# An antibody Fv against a Bacillaceae glutaredoxin domain-containing protein

The binder covers a surface made of a helix, the loop just after it and neighboring strands, where acidic side chains lie among leucines and asparagines. This surface belongs to a glutaredoxin domain-containing protein from Bacillaceae, possibly one domain of a longer protein.

Target sequence: MSTSIIVYTQQSCSHCHRQMEWMNKKHIPFEERDISNEDCRNEFLDLEGKGTPLTLLKSKNTNEIITGFNEKMLAKRLLLD

Starting heavy and light chains: VH: EVQLQESGPSLVKPSQTLSLTCSVTGDSLTVYPWSWIRKFPGNKLEYMGYIRSSGDTVYHPSLKSRISITRDTSKNQYYLQLNSVTTEDTATYYCARGTGEYWGQGTSVTVSS VL: DIVLTQSPATLSVTPGDSVSLSCRASQSVLFELHWYQQKSHESPRLLIKYAKSSVSGIPSRFSGSGSGTDFTLSINSVETEDFGMYFCQQSNSDPKTFGGGTKLEIK

In silico complex, binder last:
């Protein structure tokens, strides 16, 4: 079962850079969506986004939003059974 | 394709509880907020409240004492309960996703003795 | 609550006319202002989101402008299917609120 991962980001967001670096190091594929782009900004707001990073996890059984760089929660959701 | 459909009674007596169901296909309930909106006679719209992806709810202050929005993610349904209705609650009730890209068809509810 | 005041209440036009519908907010809603059309016996249809962003499937004759407190929906060359009610709605602050509507009718 694959998980689709979208990370909403801003260029000036240090937590965004740290999260993406962590995901790359762990070989976790994701799509970055920079909210400076109007469509990505509107998507972020549709999700009631309040700050970046915002991570959207889509899997066959569950969909989930994670706010901020929460390494423990991301590891639990993405690396642990 | 995302689709929403309201169901419930069309007639409710004053002082009773109005209970409506929104059945959702084509999307999960745990990503976007999901709303209840009503249109009164005279074409006035009221945003009654919504349930966030987290499960937290937000209600219009005038309704807070008698409104409840809940969901059952296993059935992909979310619900409206409005307690102690009066004739002023006569309206067409809609369920909708987020910014209103998707709406149900609406269900007409009359509150009358 | 943020009050959205729409004007005019009724706008009578001939097909082919270009029109503008106004929505004024009692305090800033930034750009979080959305426009809907509702015809008799139908659900509302989203036309414009976030003040000016296009919505898939909506004719390009619909456009939005404004920010803060003053917003405009423009219909360039009104068609017969455009007659009906138009509502603005803000999502900047809870409770979310709607305007009172503008009726667009044939002259």
């Amino acid at each position: 079962m694959s998980t689709s991962i979208i990370v909403y980001t801003q260029q000036s967001c240090s937590h965004c850079h740290r999260q993406m670096e962590w995901m790359n190091k762990k070989h976790i594929p994701f799509e970055e969506r920079d909210i400076s782009n109007e469509d990505c900004r509107n998507e972020f707001l549709d999700l009631e986004g309040k700050g970046t990073p915002l991570t959207l996890l889509k899997s066959k059984n569950t969909n989930e939003i994670i706010t901020g760089f929460n390494e423990k929660m991301l590891a639990k959701r993405l690396l642990l059974d | 394709e995302v689709q929403l459909q309201e169901s419930g009674p069309s007639l409710v007596k004053p002082s009773q509880t109005l209970s409506l169901t929104c059945s959702v296909t084509g999307d999960s309930l745990t990503v976007y907020p999901w709303s209840w909106i009503r249109k009164f006679p005279g074409n006035k719209l009221e945003y009654m409240g919504y349930i966030r992806s987290s499960g937290d709810t937000v209600y219009h202050p005038s309704l807070k004492s008698r409104i409840s929005i809940t969901r059952d993610t296993s059935k992909n349904q979310y619900y409206l309960q409005l307690n102690s209705v009066t004739t002023e609650d006569t309206a067409t009730y809609y369920c909708a996703r987020g910014t209103g890209e998707y709406w149900g068809q609406g269900t007409s509810v009359t509150v009358s003795s | 609550d943020i009050v959205l005041t729409q004007s005019p209440a009724t706008l009578s036009v001939t097909p082919g006319d270009s029109v503008s519908l106004s929505c004024r907010a009692s305090q800033s809603v930034l750009f979080e202002l959305h426009w809907y059309q509702q015809k008799s016996h139908e659900s509302p249809r989203l036309l414009i989101k976030y003040a000016k962003s296009s919505v898939s499937g909506i004719p390009s004759r619909f456009s939005g402008s404004g920010s803060g407190t003053d917003f405009t929906l423009s219909i360039n060359s009104v068609e017969t299917e455009d007659f009906g009610m138009y509502f603005c709605q803000q999502s900047n602050s809870d409770p979310k609120t709607f305007g009172g509507g503008t009726k667009l009718e044939i002259k």

Structures and outcomes alike come from computer models, and none is measured. Numbering runs sequentially along each chain. Each candidate is built on, and compared with, the incumbent, the best design so far.

## 1. What does heavy Tyr50Leu with light Phe31Asp do?

Computed binding goes down sharply, and the starting design remains the incumbent. Heavy Tyr50 hydrogen-bonds to target Glu48, while light Phe31 rests against target Arg41 and Leu45. Leucine cannot make that bond and aspartate offers little nonpolar surface, so either could be responsible. The candidate has no reliable placement from which to read new contacts.

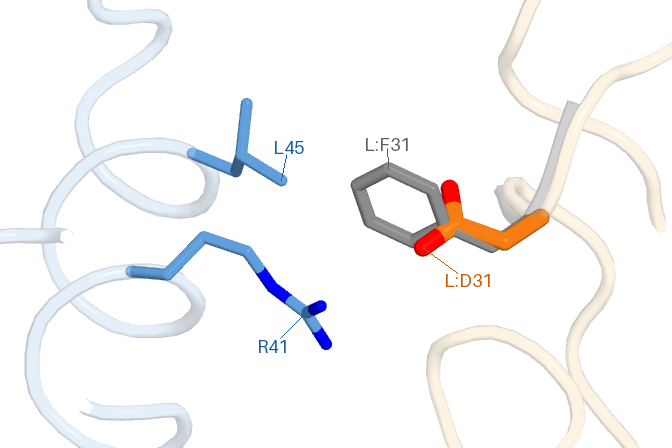
Light Phe31Asp overlaid on the incumbent's pose, with the old side chain gray, the new one orange, and target Arg41 and Leu45 blue. Here and below, any dashes link polar atoms that lie close in one sampled model; the text counts only contacts that most of the models share.

## 2. How does heavy Tyr32Val/Tyr50Phe fare?

It comes out far behind in the prediction. Heavy Tyr32, in CDR-H1, lies against target Asp46 and Leu47, which valine may be too short to cover. Phenylalanine also lacks the hydroxyl that heavy Tyr50 offers target Glu48. With the new arrangement uncertain, both explanations are inferences.

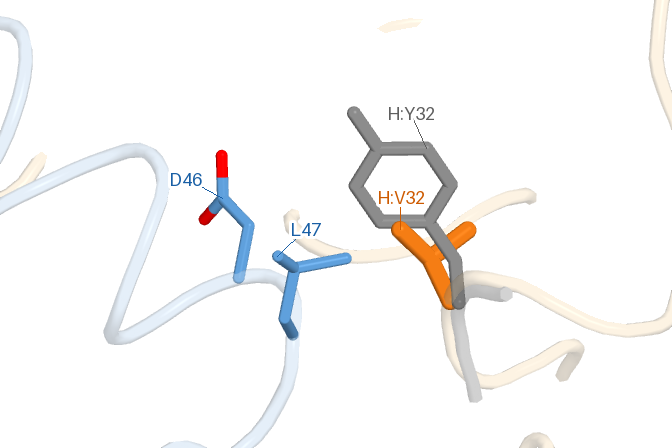
Heavy Tyr32Val beside target Asp46 and Leu47.

## 3. What follows from heavy Thr30Tyr with light Tyr50Leu?

The candidate is a much poorer predicted binder, and its docking is unresolved. In the incumbent, heavy Thr30 hydrogen-bonds to the backbone of target Asn63. Light Tyr50, in CDR-L2, lies on target Asn42 and Leu45 and hydrogen-bonds to the backbone and side chain of target Asp46. Leucine lacks that polar group, while tyrosine may be too bulky at heavy position 30.

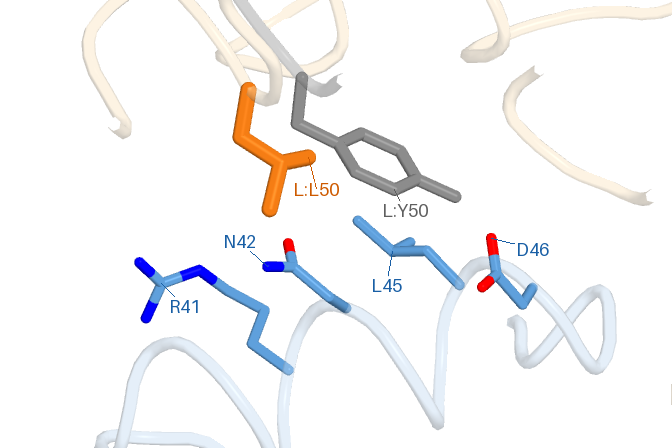
Light Tyr50Leu beside target Arg41, Asn42, Leu45 and Asp46.

## 4. What about heavy Tyr32Lys with light Glu32Tyr?

This pair falls far behind in the prediction. Lysine might seem suited to target Asp46, but it gives up the ring covering that residue and target Leu47. Light Glu32 only grazes target Leu45, though a large ring there could disturb its neighbors. No dependable complex separates these possibilities.

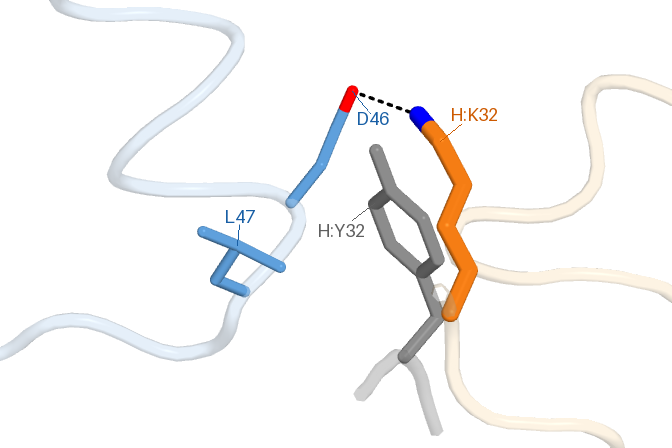
Heavy Tyr32Lys near target Asp46 and Leu47.

## 5. Where does heavy Ser28Gly/Arg52Lys land?

It is about level in the prediction, so the incumbent stays. Glycine loses a faint contact with target Asn63, and lysine does not keep arginine's salt bridge to target Glu48. That bridge appears dispensable here, unless the glycine offsets its loss.

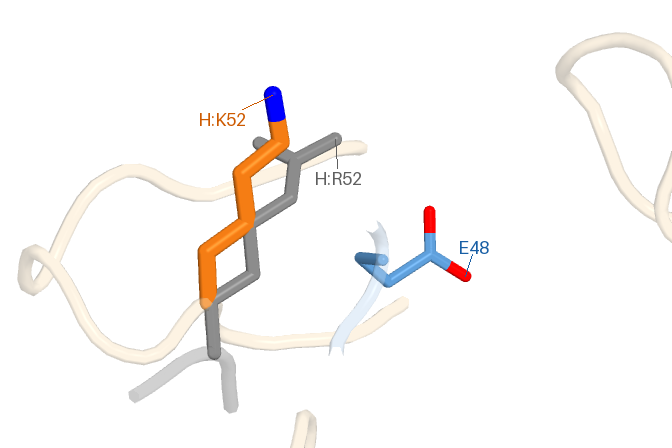
Heavy Arg52Lys with target Glu48.

## 6. What is the effect of heavy Ser28Gln/Pro33Val?

Computed binding drops steeply, leaving no trustworthy pose. Heavy Ser28 merely brushes target Asn63, whereas heavy Pro33 sits against target Glu48. Proline's rigid ring may also shape CDR-H1, but the longer glutamine could share the blame.

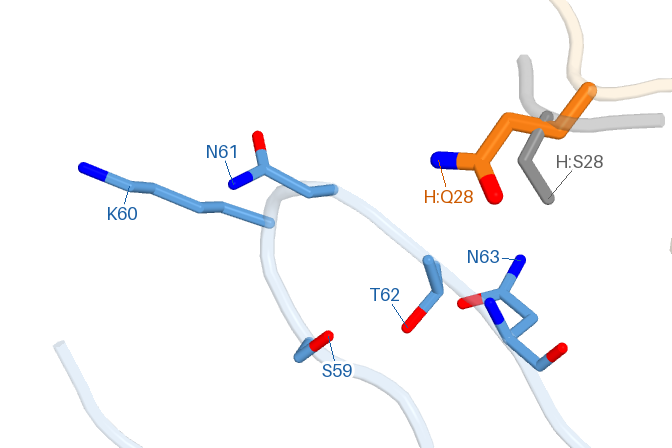
Heavy Ser28Gln beside target Ser59 through Asn63.

## 7. How does heavy Thr30Ser with light Tyr50Gln compare?

It is a far poorer predicted binder, with no settled placement. Serine keeps a hydroxyl that could reach the backbone of target Asn63. Suspicion therefore leans toward glutamine, which can hydrogen-bond but has no aromatic face for target Asn42 and Leu45.

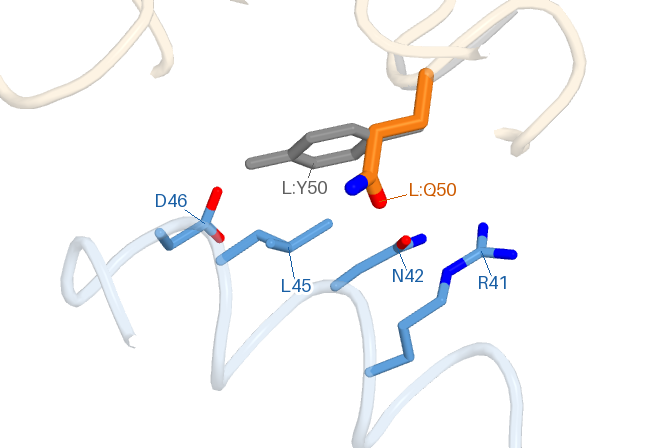
Light Tyr50Gln overlaid on the incumbent's pose, near target Asn42, Leu45 and Asp46.

## 8. What happens with heavy Thr30Val and light Tyr50Trp?

The candidate trails far behind in the prediction, and its contacts are uncertain. Valine has threonine's shape without a hydroxyl for target Asn63. Tryptophan is aromatic, but its larger ring probably cannot reproduce tyrosine's bonds to target Asp46.

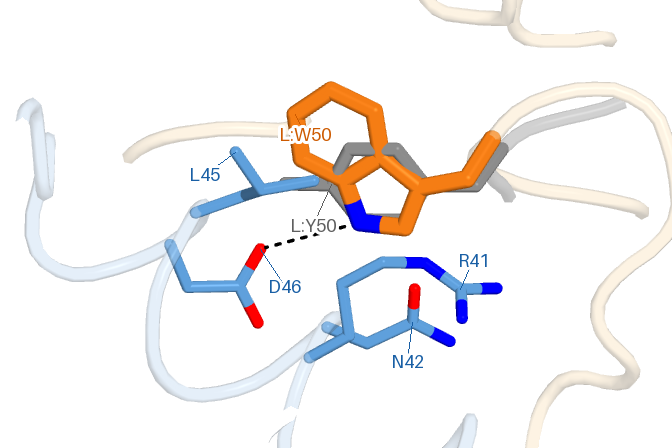
Light Tyr50Trp beside target Arg41, Asn42, Leu45 and Asp46.

## 9. What comes of heavy Tyr32Ala with light Tyr50Glu?

Computed binding goes far down, and no convincing complex forms in the model. Both rings that meet target Asp46 are removed together. Alanine probably leaves a gap, and glutamate would bring negative charge toward that acidic residue.

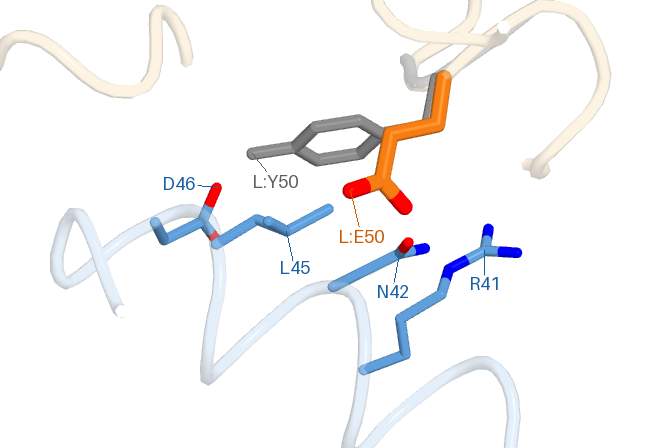
Light Tyr50Glu overlaid on the incumbent's pose, near target Asn42, Leu45 and Asp46.

## 10. How does heavy Thr30Ser with light Tyr50His do?

It too is a much poorer predicted binder. Histidine offers a polar ring, but may be too short to cover target Leu45 while bonding to target Asp46. The pose is too uncertain to confirm this, and a cost from serine near target Asn63 remains possible.

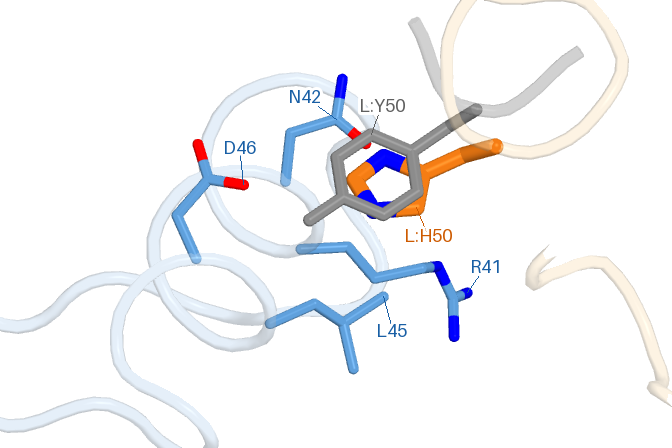
Light Tyr50His beside target Arg41, Asn42, Leu45 and Asp46.

## 11. What does heavy Thr99Ile with light Glu32Asp do?

Computed binding is essentially unchanged, and neither substitution is kept. Heavy position 99, in CDR-H3, skims target Asp46 before and after, as light position 32 does target Leu45. Such marginal contacts fit the lack of effect.

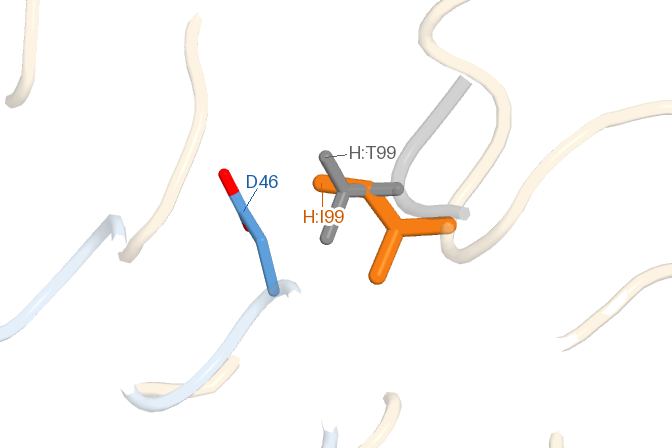
Heavy Thr99Ile with target Asp46.

## 12. Where does light Tyr50Trp/Ser53Arg land?

It lands far behind in the prediction, without a reliable pose. Light Ser53 hydrogen-bonds to target Glu38 and Asn42, on the helix that light Tyr50 also contacts. Arginine could in principle pair with that glutamate, but enlarging both side chains may crowd CDR-L2 off the helix.

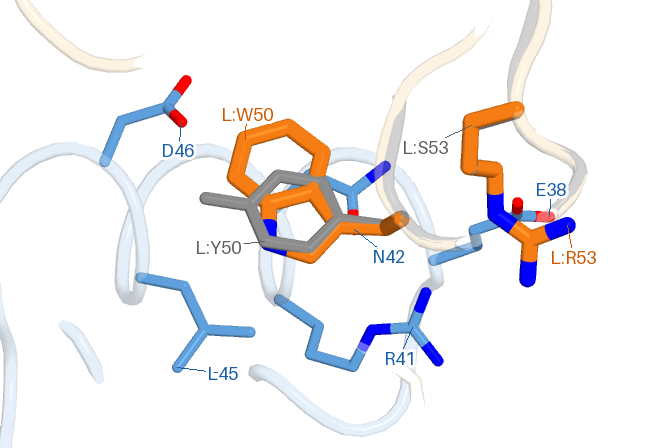
Light Tyr50Trp/Ser53Arg overlaid on the incumbent's pose, near target Glu38, Asn42, Leu45 and Asp46.

## 13. What about light Leu30Ile/Glu32Leu?

This candidate comes out ahead in the prediction and becomes the incumbent. Light position 30 has no lasting target contact in either form, and light Leu32 only grazes target Leu45, as glutamate does. The contacts do not explain the gain, though removing a negative charge near an acidic surface may help.

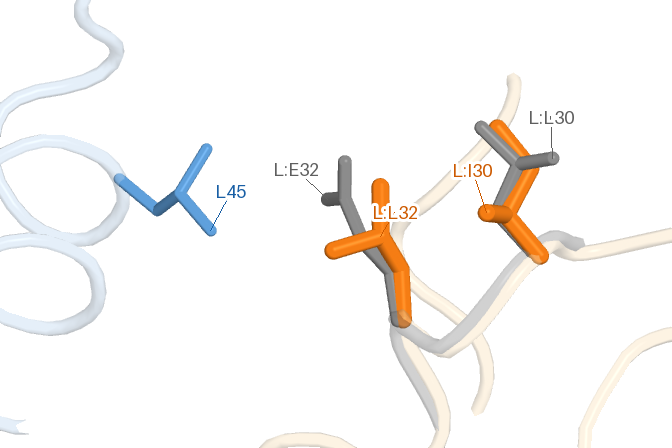
Light Leu30Ile/Glu32Leu with target Leu45.

## 14. How does heavy Ser28Thr/Thr99Pro fare?

Computed binding goes up, and both substitutions are carried forward. In the incumbent, heavy Ser28 now hydrogen-bonds to target Asn63, and threonine trades that bond for packing. Heavy Pro99 turns a glancing contact with target Asp46 into a closer fit and may stiffen CDR-H3. Either could supply the gain.

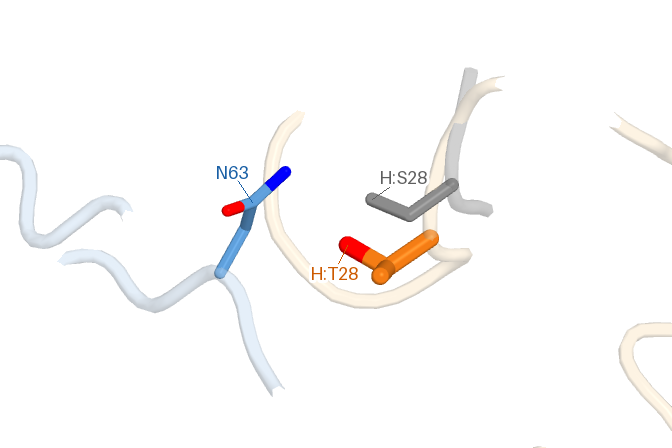
Heavy Ser28Thr beside target Asn63.

## 15. What follows from heavy Tyr50Leu with light Lys96Arg?

The result is a better predicted binder and the new incumbent. Heavy Tyr50 by now hardly reaches target Glu48, and leucine makes no consistent contact. Light Arg96, in CDR-L3, forms a salt bridge to that glutamate, where lysine has no stable partner. The bridge plausibly helps, although it is not tested alone. Heavy Tyr50Leu is tolerated here, which points toward light Phe31Asp as the problem in candidate 1, albeit in a different background.

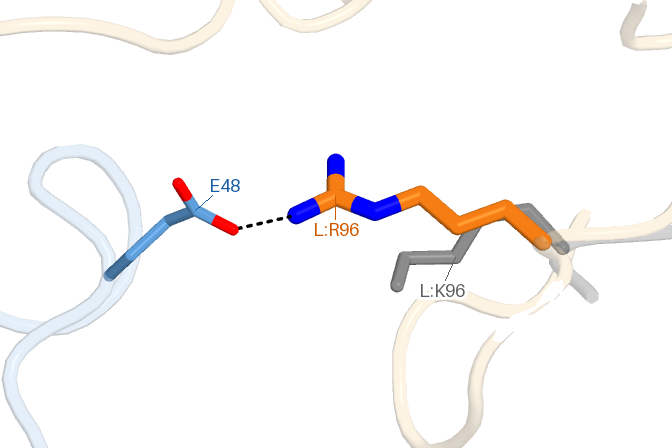
Light Lys96Arg with target Glu48.

## 16. What is the effect of heavy Val31Asn with light Tyr50Phe?

Computed binding falls sharply, and the incumbent stands. Heavy Val31 nestles among target Leu47, Leu56, Asn63, Glu64 and Ile65, a partly nonpolar patch that probably suits asparagine poorly. Phenylalanine keeps the ring of light Tyr50 but lacks the hydroxyl for target Asp46. The candidate cannot be placed with confidence.

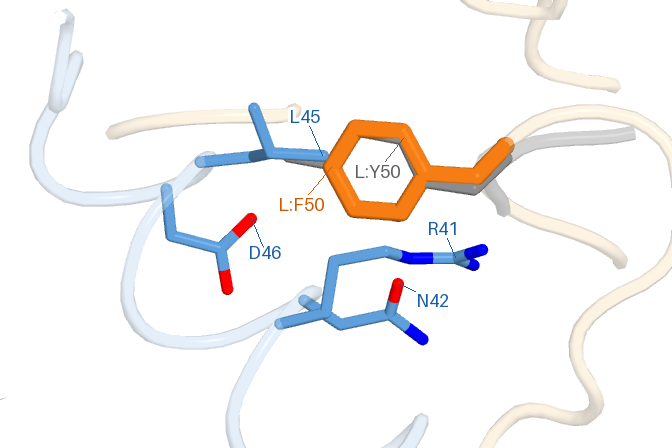
Light Tyr50Phe overlaid on the incumbent's pose, near target Asn42, Leu45 and Asp46.

## 17. How does heavy Val31Tyr with light Tyr50Asp compare?

It comes out far behind in the prediction and is dropped. The binder adopts a different pose, in which neither new residue holds a target contact. Tyrosine may overfill valine's niche, and aspartate may be repelled by target Asp46.

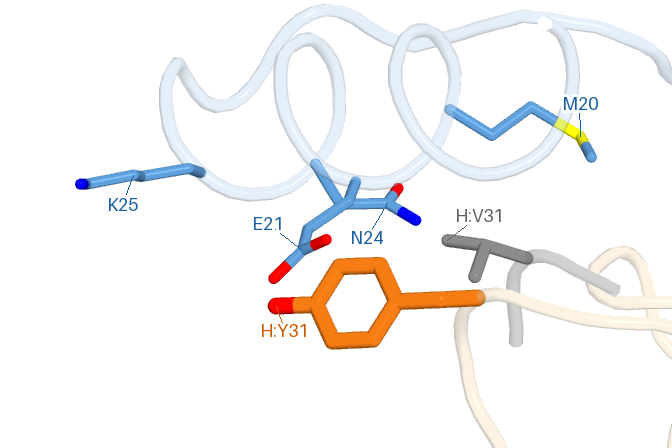
Heavy Val31Tyr, with the incumbent overlaid on the candidate's pose, near target Met20, Glu21, Asn24 and Lys25.

## The resulting design

The best design is candidate 15, carrying heavy Ser28Thr/Tyr50Leu/Thr99Pro and light Leu30Ile/Glu32Leu/Lys96Arg. It is a far better predicted binder than the start, with an interface modelled at moderate confidence.

Final sequences: VH: EVQLQESGPSLVKPSQTLSLTCSVTGDTLTVYPWSWIRKFPGNKLEYMGLIRSSGDTVYHPSLKSRISITRDTSKNQYYLQLNSVTTEDTATYYCARGPGEYWGQGTSVTVSS VL: DIVLTQSPATLSVTPGDSVSLSCRASQSVIFLLHWYQQKSHESPRLLIKYAKSSVSGIPSRFSGSGSGTDFTLSINSVETEDFGMYFCQQSNSDPRTFGGGTKLEIK

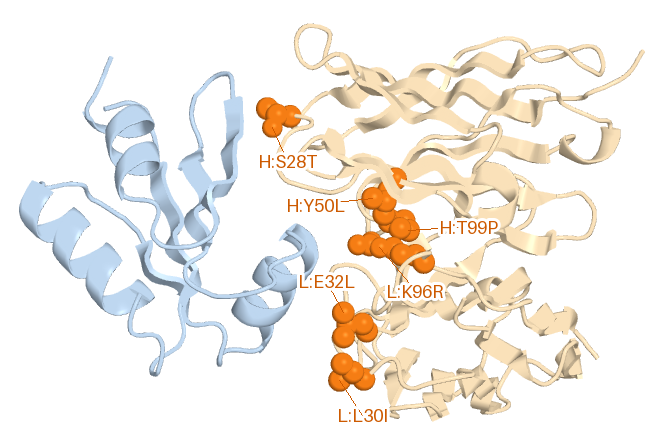
The final complex, with the target pale blue, the binder pale orange and side chains that differ from the start as orange spheres.

## What does this target want from a binder?

Along the target helix, the predictions favor tyrosine at light position 50, with a ring for target Asn42 and Leu45 and a hydroxyl for target Asp46. Aromatic heavy Tyr32 and light Phe31 add packing, while small, polar light Ser53 and positive light Lys52 meet target Glu38.

Toward the strands, they favor compact, nonpolar heavy Val31, with threonines at heavy positions 28 and 30 against target Asn63. Target Glu48 is met by heavy Pro33 and by salt bridges from light Arg96 and heavy Arg52, the latter apparently replaceable in the starting design.

The predicted gains come from positions with little initial contact. The predictions argue against replacing light Tyr50, even with another aromatic, against removing the heavy Tyr32 ring or altering heavy Val31, and against adding acidic side chains facing the helix. Because every candidate pairs its substitutions, these preferences for individual positions remain inferences.